# Nanobody substitutions at the surface of a Lactobacillus PemK/MazF toxin

Target, a type II toxin-antitoxin system PemK/MazF family toxin from Lactobacillus: MKAYPKQGDFVFMDAEPHAGHEIGGHDPENQNDRRPYLVLSKEVFNYKTGLVHAMAISSKVKESPFRERIIDFESGINGDLLLTQIPEYDFEARRGEIVGHIKDQGKLDKVLAVFLSEFR

Starting nanobody (VHH): QVQLVESGGALVQPGGSLRLSCAASGFTFSDSTMRWYRQAPGKEREWVAGIMAGDSSTSYEDSVEGRFTISRDDARNTVYLQMNSLKPEDTAVYYCTKAPWSISGDYGRNYWGQGTQVTVSS

The site included the target's Phe73–Asn78 segment and a patch around its Phe12, His26, Asn32 and Arg34. The nanobody's CDR1, CDR2 and framework Tyr37 engaged the segment, while CDR3 covered the patch and spanned both through Trp101. Numbering is sequential along each chain, not by an antibody scheme. All structures and binding effects were computed, and none was tested experimentally.

## T33I/S57I

This candidate was predicted to diminish binding. CDR1 Thr33 had rested on target Gly76, and CDR2 Ser57 had grazed target Phe73. The variant could not be placed reliably, leaving the effect of each isoleucine unresolved.

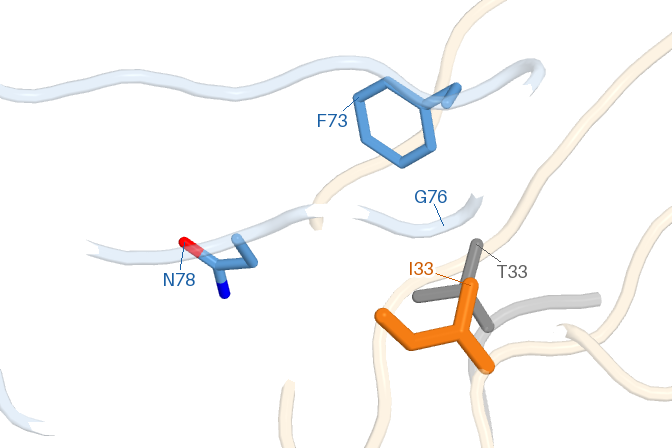
T33I near target Phe73, Gly76 and Asn78, with the old side chain gray, the new one orange and target residues blue. The close-ups each come from a single predicted structure, whose polar contacts are dashed; only those that persist from model to model count as bonds in the text.

## G50L

Predicted affinity decreased with G50L. CDR2 Gly50 had made marginal contact with target Phe73. Leucine may have been too bulky there, although no dependable pose was available to show this.

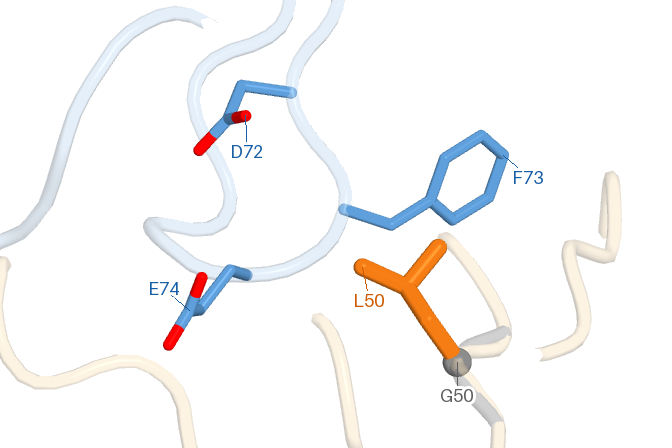
G50L laid onto the earlier design's pose, beside target Asp72, Phe73 and Glu74.

## G105A

G105A was expected to reduce affinity. The backbone of CDR3 Gly105 had hydrogen-bonded to target Asn32. The variant's placement was uncertain, but the loop may need a conformation most accessible to glycine.

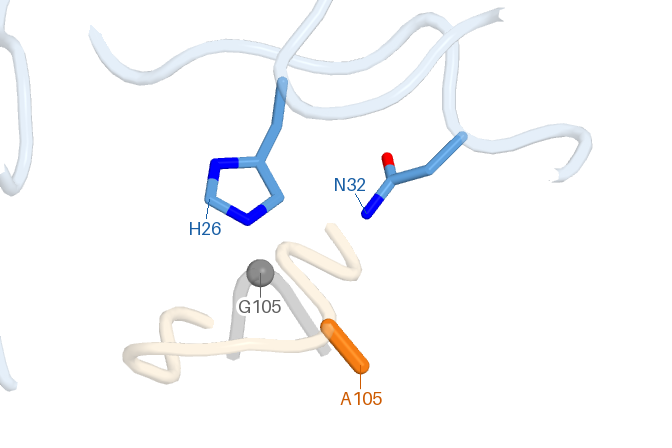
G105A with target His26 and Asn32.

## S59G

Predicted binding was improved by S59G, which entered the working design. CDR2 Ser59 had packed against target Phe73, whereas glycine only brushed it. Binder Trp47, Met52 and Ser57 gained packing on target Lys103, Gly76 and Phe73, respectively, although Trp101 lost its backbone hydrogen bond to target Ser75. Removing the side chain may have let neighboring residues settle closer.

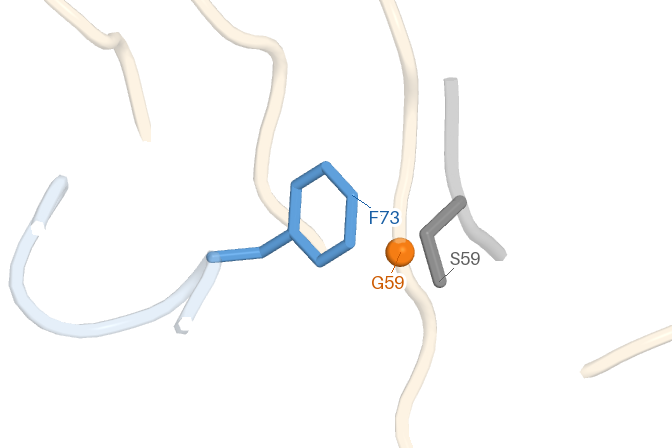
Binder S59G beside target Phe73.

## Y107H

Y107H was predicted to boost binding substantially and was carried forward. CDR3 Tyr107 had packed against target Phe12 and Arg34; histidine kept the Phe12 contact and hydrogen-bonded through its backbone to target Asn32, a partner Gly105 gave up. Binder Arg35 gained a hydrogen bond to the target's Val99 backbone, while Trp101 bonded to its Gly76 backbone and packed against its Asn78. The smaller ring may have allowed a better seating of CDR3.

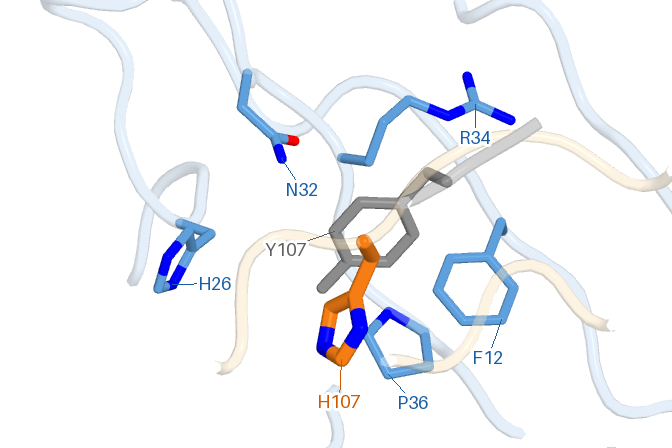
Y107H among target Phe12, His26, Asn32, Arg34 and Pro36.

## H107I

Predicted affinity decreased sharply with H107I. Isoleucine lay against target Phe12 and Arg34, but the bond to Asn32 disappeared, as did the contacts just gained by binder Arg35 and Trp101. A branched aliphatic side chain apparently could not support the arrangement that the flat imidazole had.

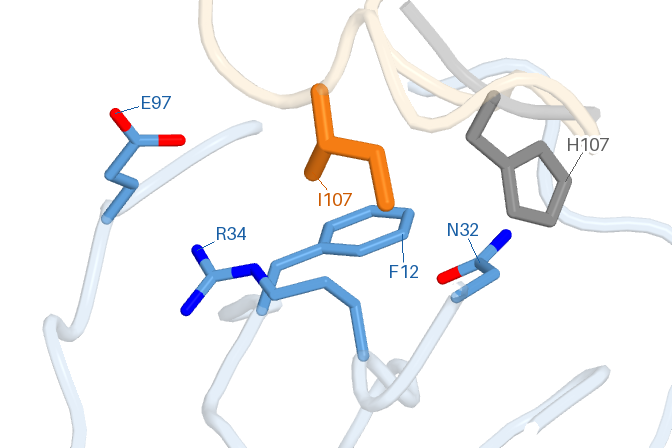
H107I near target Phe12, Asn32, Arg34 and Glu97, with the old binder laid onto the new pose.

## W101Y

Predicted binding was essentially unchanged by W101Y, and tryptophan was retained. Tyrosine preserved this CDR3 position's packing on target Phe12, Ser59, Gly76, Ile77 and Asn78, though not Pro36. Its hydrogen bond went to the backbone of Asn78 instead of Gly76, suggesting that either aromatic donor could serve.

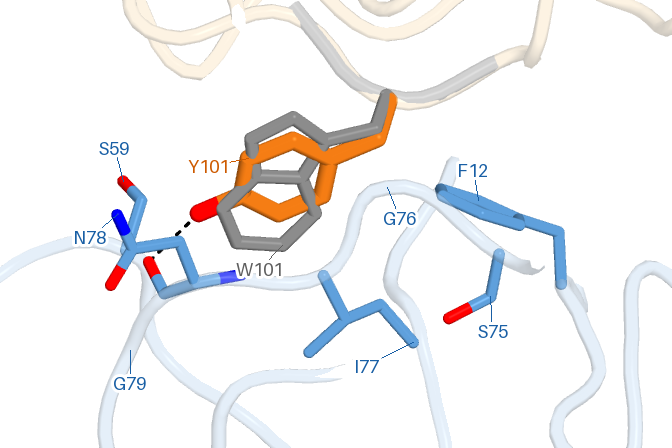
W101Y with target Phe12, Ser59 and Ser75–Gly79.

## R35F/T58E

This pair was expected to reduce affinity greatly. CDR1 Arg35 had donated hydrogen bonds to the target backbone at Glu74 and Val99, which phenylalanine cannot do. CDR2 Thr58 had skimmed target Phe73, so glutamate may have brought an unfavorable charge toward Glu74. No reliable complex emerged, and neither substitution was tested alone.

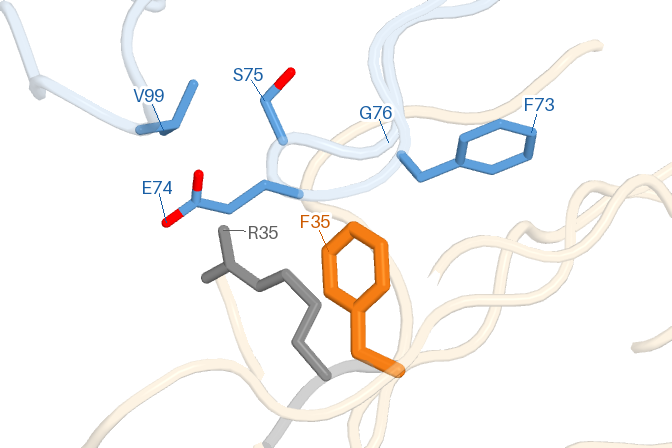
R35F with target Phe73–Gly76 and Val99.

## G59S

Restoring serine was predicted to diminish binding markedly. Binder Ser59 again packed against target Phe73, which glycine had scarcely reached. That added contact did not explain the loss, but the result agreed with the earlier preference for glycine.

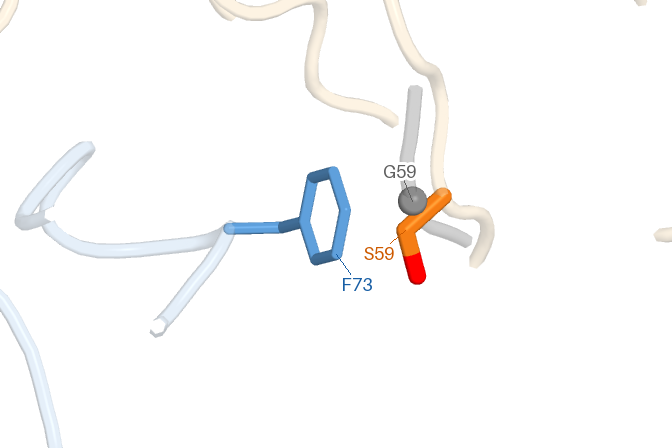
Binder G59S beside target Phe73.

## S57Q/A99N

Predicted binding was reduced for S57Q/A99N. Gln57 kept serine's packing on target Phe73. In CDR3, where Ala99 had grazed target Ser75, asparagine hydrogen-bonded to the Glu74 and Ser75 backbone. However, binder Trp101 lost its bond to target Gly76 and its packing on Asn78, and Gly105 switched from target His26 to Asn32. The new bonds may have come at the expense of CDR3's fit.

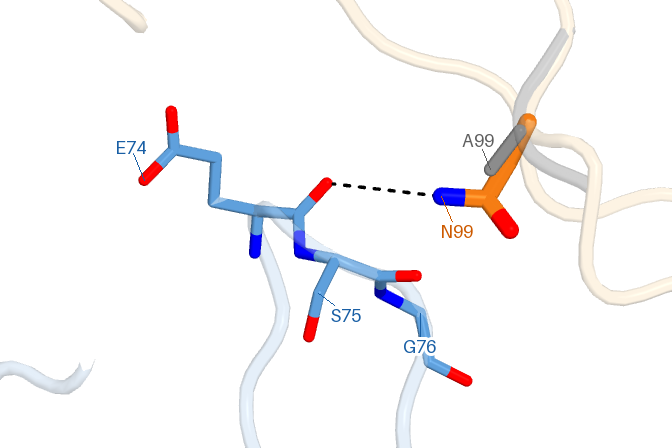
A99N with target Glu74, Ser75 and Gly76.

## S104A

S104A left predicted affinity about the same and was not adopted. CDR3 Ser104 had only brushed target His26, and alanine made no persistent contact, so the hydroxyl appeared dispensable. Binder Arg109 replaced Asn110 in packing on target Glu97, and Asp106 lost its bond to target Asn32.

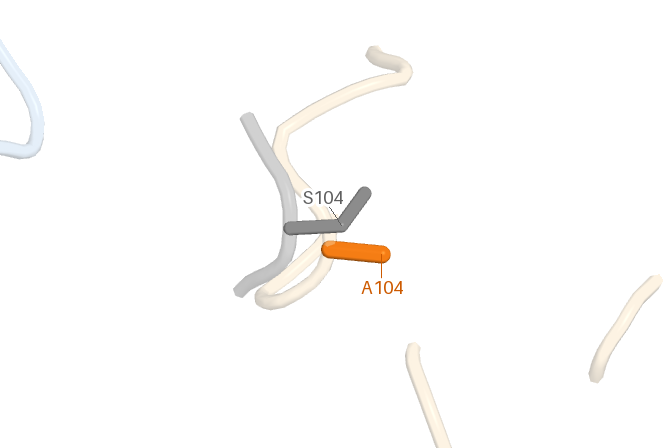
S104A, with no target residue close enough to be drawn.

## P100W/G105S

Predicted affinity decreased steeply for this CDR3 pair. Pro100 had packed against target Phe12 and Val99, and the Gly105 backbone had bonded to target His26. Replacing both proline and glycine could have reshaped the loop, though the modeled pose was too uncertain to tell.

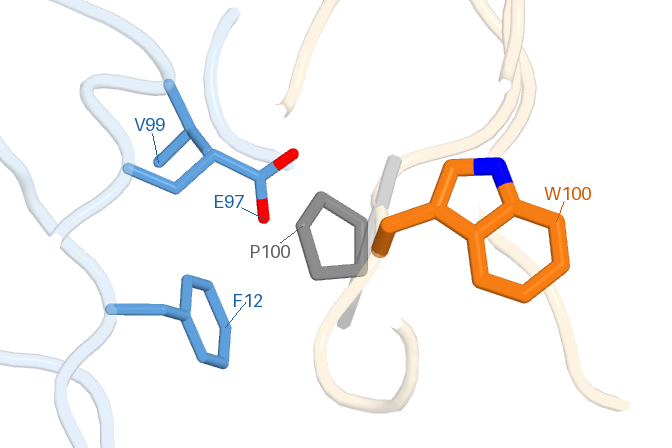
P100W laid onto the earlier design's pose, near target Phe12, Glu97 and Val99.

## R35T/S104Y

This candidate was predicted to diminish binding severely. Thr35 lacked arginine's bonds to the target's Glu74 and Val99 backbone and merely grazed its Phe73, while Tyr104, like serine, hardly reached target His26. Binder Trp101 also lost its bond to target Gly76 and its packing on target Ser59 and Asn78. Loss of the long arginine donor was a plausible cause, but was not isolated.

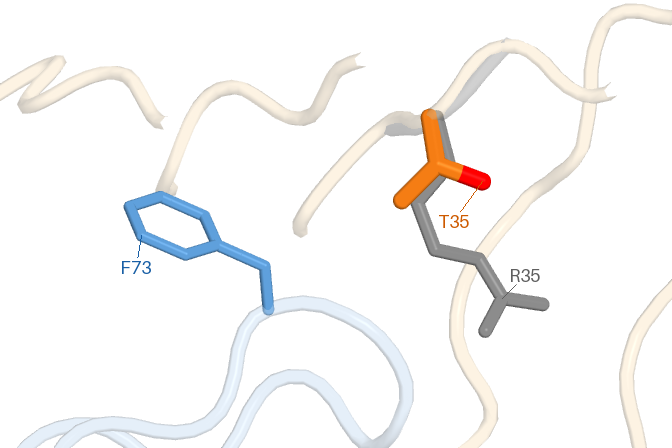
R35T near target Phe73, with the old binder laid onto the new pose.

## G50I/G59N

Predicted binding was greatly reduced by G50I/G59N, and no trustworthy pose was obtained. Both CDR2 glycines had lightly touched target Phe73. Together with G50L and G59S, the result suggested little room for side chains facing that ring.

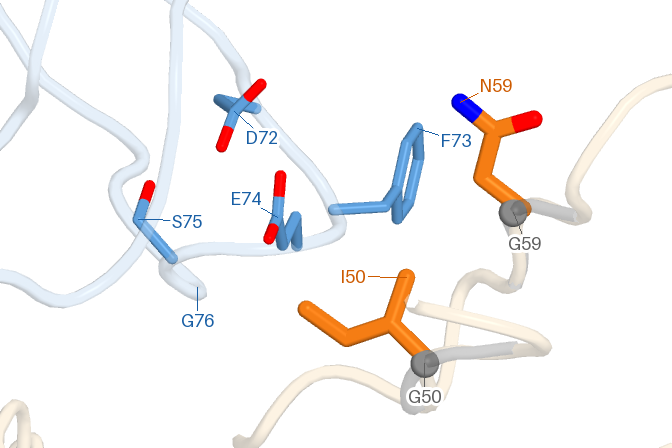
G50I/G59N laid onto the earlier design's pose, beside target Asp72–Gly76.

## G105S

On its own, G105S was expected to reduce affinity substantially. Serine lost glycine's backbone bond to target His26 and found no stable replacement. Binder Asp106 and His107 lost their bonds to target Asn32, and Trp101 its bond to target Gly76. As with G105A, a side chain here probably disturbed the loop's shape.

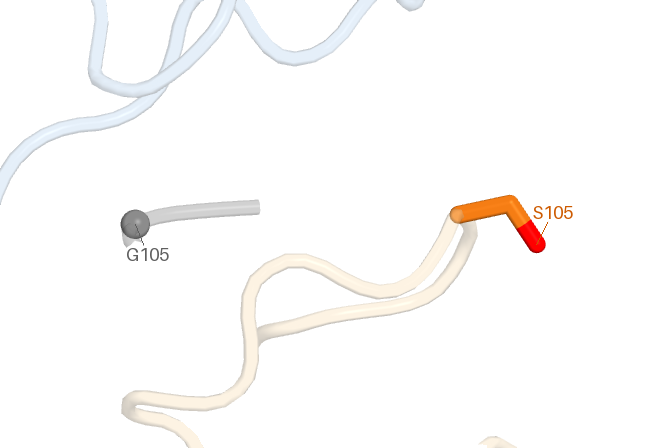
G105S with the old binder laid onto the new pose and no target residue near enough to be drawn.

## T33R

Predicted affinity decreased with T33R. Arginine kept threonine's packing on target Gly76 and added a hydrogen bond to its backbone. Binder Trp101 meanwhile lost its contacts with target Gly76 and Asn78. Competition for Gly76 may have outweighed new bonds from binder His107 and Asn110 to target Arg34 and Ile98.

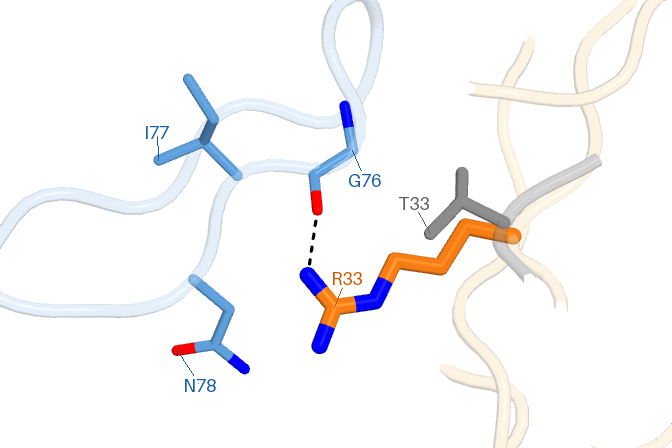
T33R with target Gly76, Ile77 and Asn78.

## H107Y/R109Y

This pair was expected to enhance affinity and became the working design. Tyr107 kept histidine's packing on target Phe12 and backbone bond to Asn32, and also reached His26, Arg34 and Pro36. CDR3 Arg109 had formed a salt bridge with target Glu97 but lay near the like charges of target Arg34 and Arg95. Tyr109 instead packed on Arg34 and Glu97 and hydrogen-bonded to Arg95, plausibly relieving repulsion. Binder Asn110 traded packing on target Glu97 for a bond to the Ile98 backbone.

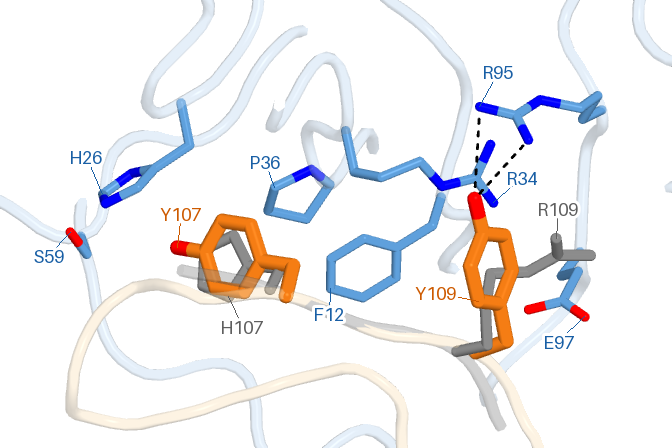
H107Y/R109Y with target residues including Phe12, His26, Arg34, Pro36, Arg95 and Glu97.

## Final design and interface preferences

The best design carried S59G/R109Y, position 107 having returned to tyrosine. Its predicted binding was greatly improved over the start, with a moderately confident interface. Only R109Y separated it from the lower-ranked S59G candidate, supporting a benefit from Tyr109 when Tyr107 was present.

Final sequence: QVQLVESGGALVQPGGSLRLSCAASGFTFSDSTMRWYRQAPGKEREWVAGIMAGDSSTGYEDSVEGRFTISRDDARNTVYLQMNSLKPEDTAVYYCTKAPWSISGDYGYNYWGQGTQVTVSS

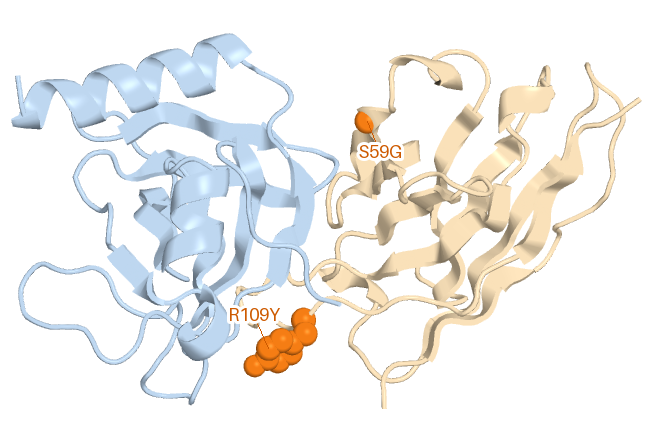
The final complex, with the target pale blue, the binder pale orange and side chains differing from the start as orange spheres.

Along the target's Phe73–Asn78 segment, the predictions favored glycine at binder positions 50 and 59 and an aromatic hydrogen-bond donor, tryptophan or tyrosine, at 101. Binder Arg35 and Tyr37 supplied hydrogen bonds at target Glu74, although Arg35 was replaced only in pairs and Tyr37 was never varied. In CDR3, the predictions favored glycine at 105, a ring at 107 against target Phe12, and neutral tyrosine at 109 beside target Arg34 and Arg95. The choice of ring at 107 needed context: histidine was preferred alongside Arg109, but the two tyrosines ranked highest.

The predictions argued against side chains at binder positions 50, 59 and 105, isoleucine at 107, and new hydrogen bonds near target Gly76 that cost Trp101 its own contacts.